Student: A phenylalanine set in a strand stands out on our target, an IPT/TIG domain-containing protein from Amycolatopsis. Its sequence is: MRKPLSAALTTVAVLGLPACAAPAPPPPAPPVPPAPPPPAVERPVRVTVSGAGAVFRVRGEVFGDTGPIDMPPAGTDSAAFSTPKSPDQLVLRVEVWPGPDGTGDCAITVADQPVVQARAAPDSPTALCDLHGA

The starting minibinder, 63 residues long, is: QREVPINEPVPDAFGPNAYVLKATYLDNGRALVDYLLDGEPRVVEMDESLFERLIKRARERAQ

Folding the sequences together gives this model.
Amino acid sequence: MRKPLSAALTTVAVLGLPACAAPAPPPPAPPVPPAPPPPAVERPVRVTVSGAGAVFRVRGEVFGDTGPIDMPPAGTDSAAFSTPKSPDQLVLRVEVWPGPDGTGDCAITVADQPVVQARAAPDSPTALCDLHGA
Amino acid sequence: QREVPINEPVPDAFGPNAYVLKATYLDNGRALVDYLLDGEPRVVEMDESLFERLIKRARERAQ
Repeated sequence: MRKPLSAALTTVAVLGLPACAAPAPPPPAPPVPPAPPPPAVERPVRVTVSGAGAVFRVRGEVFGDTGPIDMPPAGTDSAAFSTPKSPDQLVLRVEVWPGPDGTGDCAITVADQPVVQARAAPDSPTALCDLHGA
Repeated sequence: QREVPINEPVPDAFGPNAYVLKATYLDNGRALVDYLLDGEPRVVEMDESLFERLIKRARERAQ
């Protein structure tokens, strides 16, 4: 009673495939896969913030979301990165909440060209430098 | 200049899937931060005090 009974599990009847499986000759060798694209041209992007005792937050691009960061004692800070994106494709937002003297500034430059600058004022109490992809 | 291996995720500072490989502290108070974003190598330059605060915050949040 130890004989395997299940040797016939293979169903080989693939019916319903009528066959014009006539073999064409093999096609010519497939084209060589496309070459990888050339490296994209990259542009430097710089974020600057300033304001004694201010707080700043950077969102987007390489920064993700920093959350609030206290301005260092020097009263200014900056970061830079490179990107193949054009300025209208950048998604980058810098906010500066001024400190006790009411000063707070930000700027974003792309390829050494200022693309947005902002300064806190009494009627606009946060400096906001905002770029978004449309 | 001084290279310091980091080898830590920092998802709230360098992008959602960022993994910081190393920081190179320059003699001018700046740091070059080498990281992977979605497996792609990237570099950002920032004040070293900014980098130190971001990495410290990431380490604290990982607790």

Tutor: Every structure here, and every gain, loss or tie, is a computational estimate, not a measurement.

Student: Which way would G15->Y + L50->R move the binder's affinity?

Tutor: Downward, by prediction. Position 15 is in a loop and 50 in the helix, but neither this design nor the start docks convincingly, so contacts offer no explanation.

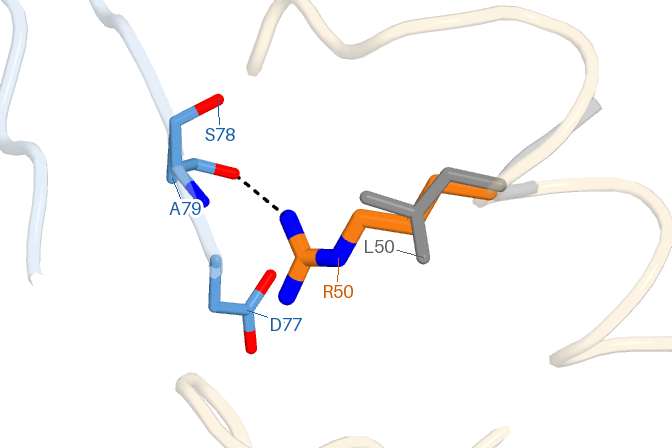
L50->R near target D77, S78 and A79, with the old binder overlaid on the new pose (old side chain gray, new orange, target blue). Throughout, dashed lines are the polar contacts of just the one model drawn; the text goes by what most predictions agree on, which may be fewer bonds.

Student: How does V44->I + L50->Y compare with the start?

Tutor: It is predicted to bind worse. Enlarging both side chains, in the third strand and the helix, still gives no reliable placement.

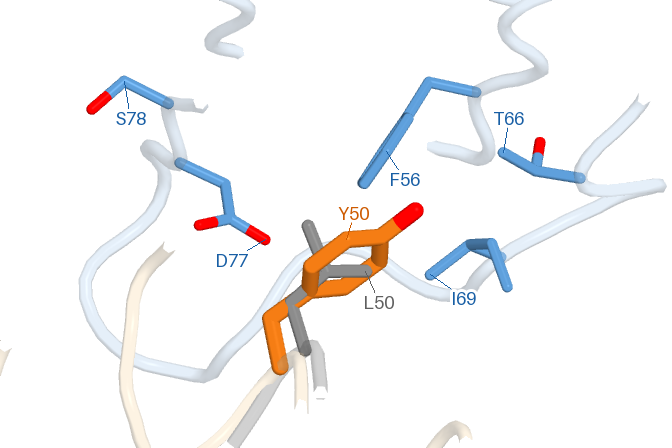
L50->Y with target F56, T66, I69, D77 and S78.

Student: Should I expect a boost from R30->Y + L50->H?

Tutor: No, expect little change. With new rings in the second strand and the helix, docking stays uncertain, and we keep the start.

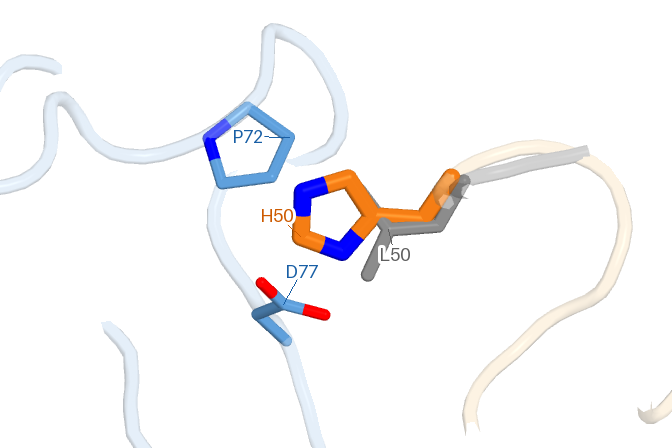
L50->H near target P72 and D77, with the old binder overlaid on the new pose.

Student: Would I regret ordering A13->L?

Tutor: No, predicted binding improves. A definite pose appears, with this loop leucine against target T66. Its longer nonpolar side chain plausibly reaches surface that alanine cannot. This becomes the current lead.

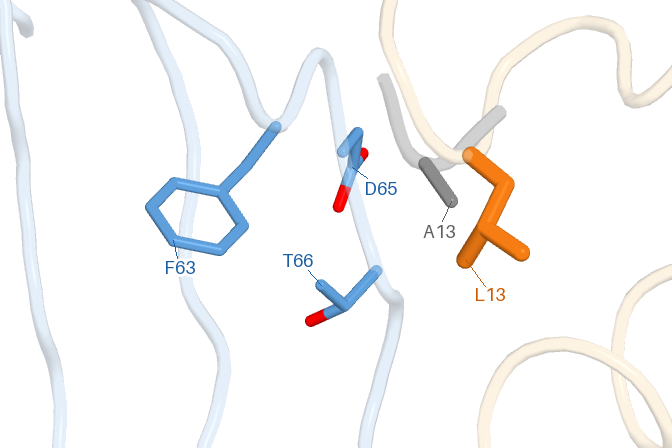
A13->L with target F63, D65 and T66.

Student: Does E45->S favour or disfavour binding?

Tutor: The prediction disfavours it. Either residue in the third strand makes a backbone hydrogen bond to target A80. Elsewhere, binder F14 and L50 gain packing, but Y35 loses its hydrogen bond to target V62 and R53 leaves target P72. The cost may be indirect.

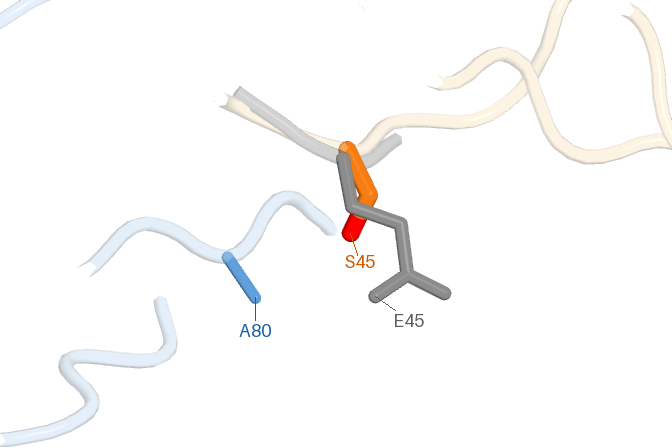
E45->S beside target A80.

Student: Where would D12->E + L50->G take binding?

Tutor: Sharply downward in the model, with no dependable pose. Loop residue D12 only grazes target D65 and T66, whereas L50 rests on target F56 and D77. Glycine removes that packing and tends to weaken helices, though either replacement could contribute.

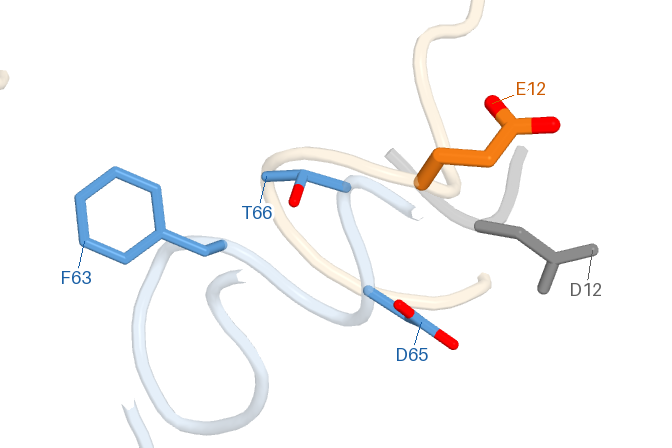
D12->E near target F63, D65 and T66, overlaid on the earlier pose.

Student: How does F14->A + R30->K compare with the current lead?

Tutor: Predicted binding is far worse, and docking becomes uncertain. In the current lead, loop residue F14 shares a backbone hydrogen bond with target F63, and R30 hydrogen-bonds to target S78. Losing the ring might unsettle the loop, while lysine keeps a positive charge near target R46.

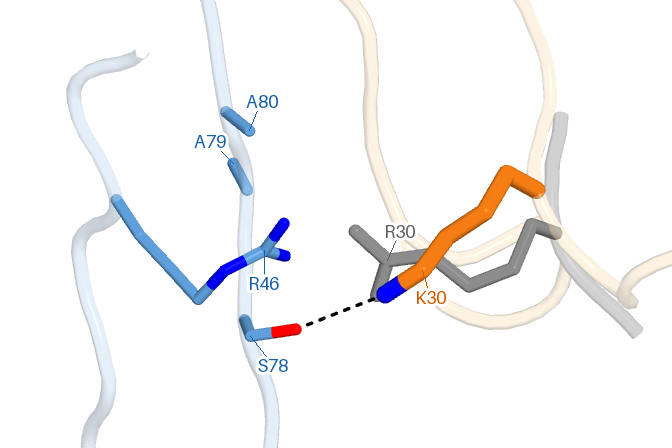
R30->K with target R46, S78, A79 and A80.

Student: Is a boost likely from E45->D + L50->Q?

Tutor: No, expect a steep decline and no settled pose. Aspartate suits strands poorly, perhaps disturbing the pairing with target A80, and glutamine puts a polar group where leucine meets target F56. Their effects can't be separated.

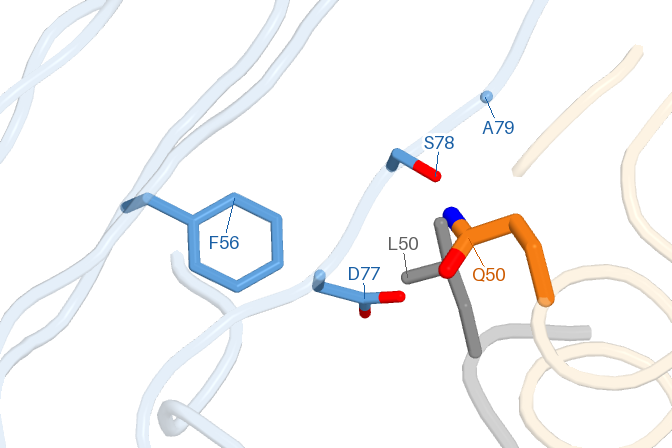
L50->Q with target F56, D77, S78 and A79.

Student: Is F14->W + R30->Y an order I'd regret?

Tutor: Probably; computed binding falls greatly. The links to target F63 and S78 can no longer be placed with confidence. Either larger ring might fit badly.

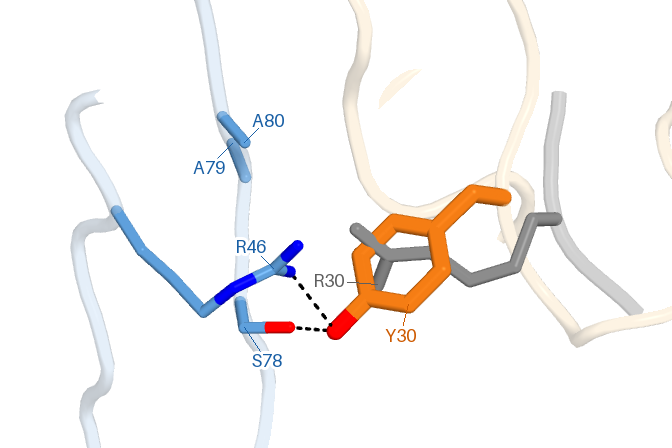
R30->Y with target R46, S78, A79 and A80.

Student: Does Y25->F help or hinder?

Tutor: Neither, by prediction. This first-strand position makes no lasting target contact with or without its hydroxyl. Binder R53 slips off target P72, apparently at little cost. The current lead stays.

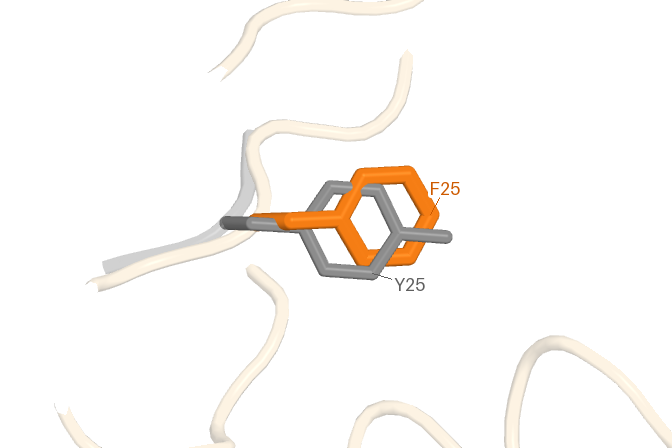
Y25->F, with no target residue close enough to draw.

Student: In what direction would L13->H + E45->L move binding?

Tutor: Far downward, the model suggests, leaving no trustworthy pose. Histidine is more polar than the leucine on target T66, and the residue paired with target A80 changes too. Either could matter.

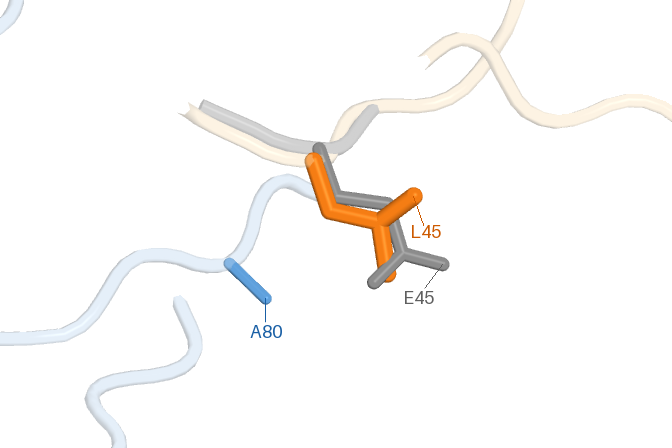
E45->L near target A80, overlaid on the earlier pose.

Student: How does P16->S + R30->M measure up?

Tutor: It is predicted to bind far better and becomes the current lead. Methionine only brushes target R46 and S78, giving up arginine's hydrogen bonds but also its likely repulsion from R46. Binder D47 now hydrogen-bonds to S78 and packs against target D77, while F14 reaches target T66. Position 16 makes no regular contact either way, but serine may free the loop, so credit is uncertain.

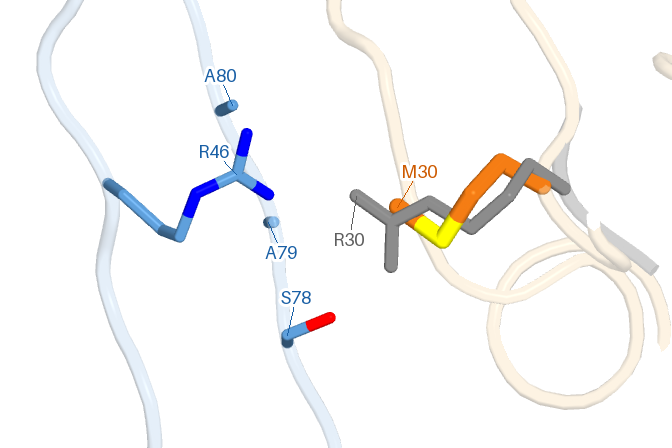
R30->M with target R46, S78, A79 and A80.

Student: Should I expect a boost from I6->M + G15->Q?

Tutor: Yes, a boost is predicted, and we carry both forward. Position 6, in a loop, stays off the interface. Glycine's backbone bond to target D65 gives way to glutamine packing on target V62 and hydrogen-bonding to its backbone. Binder R42 also gains a salt bridge to target E42, although some other contacts go. Glutamine looks the likelier contributor, but isn't tested alone.

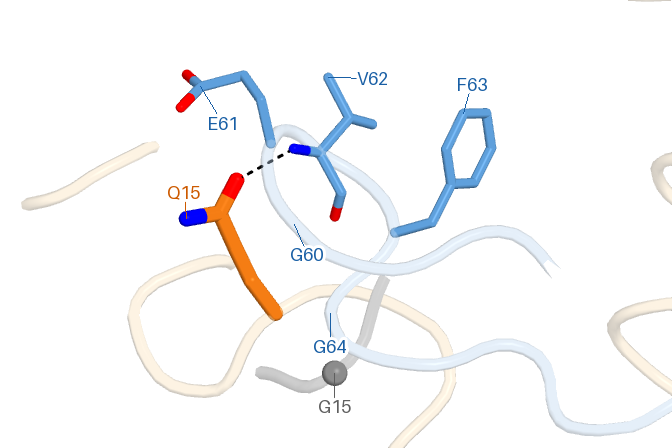
G15->Q near target G60 through G64, with the old binder overlaid on the new pose.

Student: Would I regret Y19->W?

Tutor: Probably; predicted binding gets much worse. Neither ring at this first-strand position touches the target steadily, yet binder Q15 loses its hold on target V62, despite gains at binder D47 and R57. The bulkier ring may displace the nearby loop.

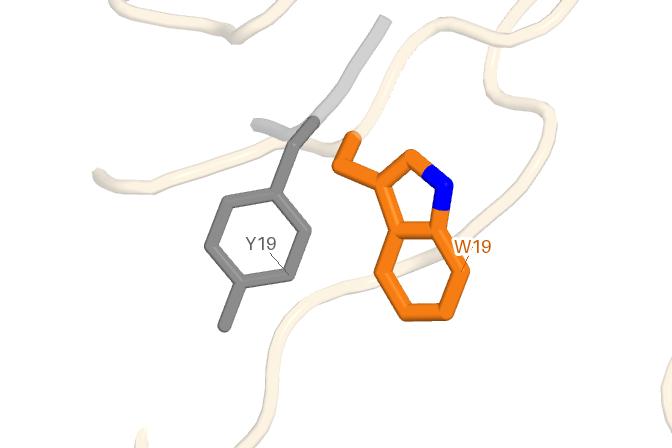
Y19->W, with the old binder overlaid on the new pose and no target residue close enough to draw.

Student: What about F14->W + S49->K: favourable or not?

Tutor: Unfavourable, as modelled. Phenylalanine lies against target V62 and F63; tryptophan meets F63 and T66 and hydrogen-bonds to F63's backbone. The pose shifts, and binder Q15 trades its bonds to V62 for packing on target D65. In the helix, lysine loses serine's faint touch on target P72 and D77. The bigger ring may drive the shift, but it isn't isolated.

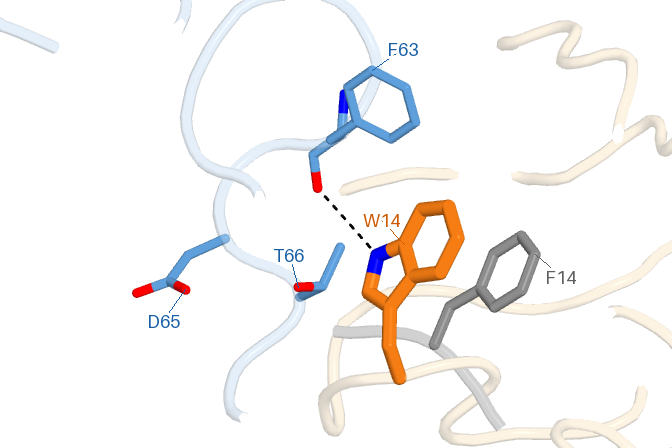
F14->W near target F63, D65 and T66, with the old binder overlaid on the new pose.

Student: Which way does N7->G + L13->F move things?

Tutor: Upward, by prediction, making it the current lead. Position 7 stays off the target, and position 13 gives up a slight touch on target F63. Binder F14 moves from target V62 to T66, and Q15 swaps its bonds to V62 for backbone pairing and packing with target D65. The replacements may reshape the loop; their own contacts don't explain the gain.

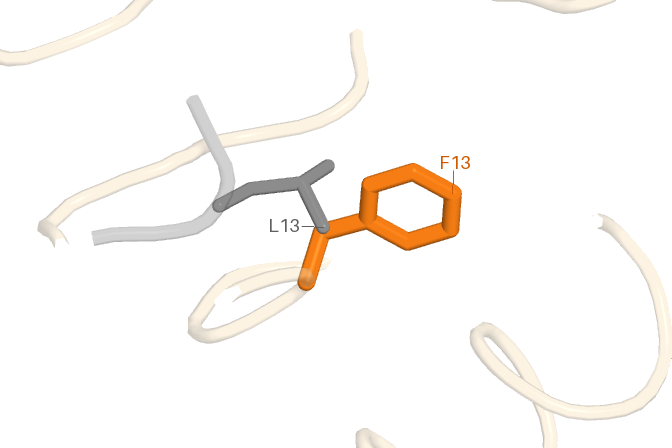
L13->F, with no target residue close enough to draw.

Student: How does F14->Y + V44->Y compare?

Tutor: It is predicted to bind far worse, with no credible pose. F14 sits against target F63 and T66, and V44 against target V62 and F63. Extra bulk and hydroxyls may crowd this shared nonpolar patch.

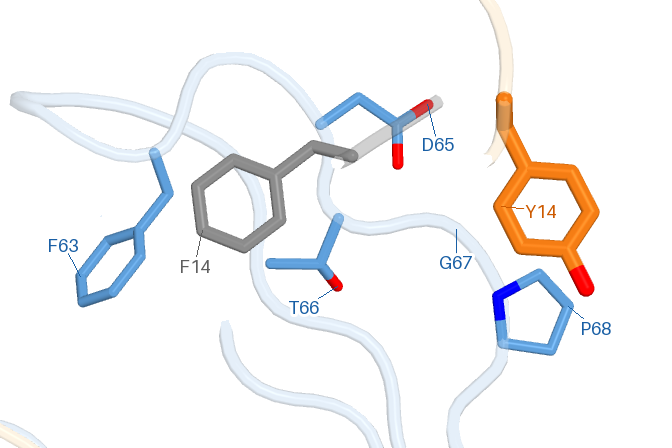
F14->Y near target F63 and D65 through P68, overlaid on the earlier pose.

Student: So which design is best overall?

Tutor: The one carrying I6->M + N7->G + A13->F + G15->Q + P16->S + R30->M. It docks confidently and is predicted to bind far better than the start: QREVPMGEPVPDFFQSNAYVLKATYLDNGMALVDYLLDGEPRVVEMDESLFERLIKRARERAQ

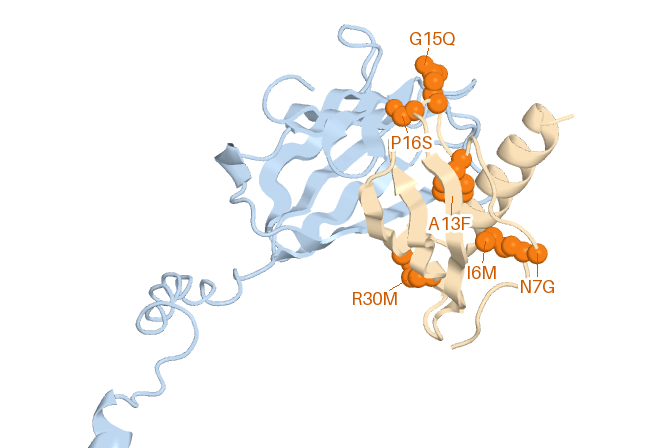
The final complex, target pale blue and binder pale orange, with side chains that differ from the start as orange spheres.

Student: What does this target want from a binder?

Tutor: The predictions favour nonpolar packing beside backbone pairing. Binder F14, L37 and V44 gather around target F63, with R42 and Y35 at neighbouring V62. Small or polar loop residues suit the next stretch: Q15 and S16 both end up hydrogen-bonded to target D65.

The binder's third strand pairs E45 with target A80 and D47 with S78, while M46 covers A79. In the helix, leucines 50 and 54 rest on target I69, R53 forms a salt bridge with target D77, and R57 bonds to the backbone of target T66 and P68.

The predictions also favour uncharged methionine at binder position 30, near target R46, and keeping F14, V44, E45 and L50, though most evidence comes from paired replacements. The clearest changes to avoid are serine at 45 and tryptophan at 19, which lowers predicted binding without steadily touching the target.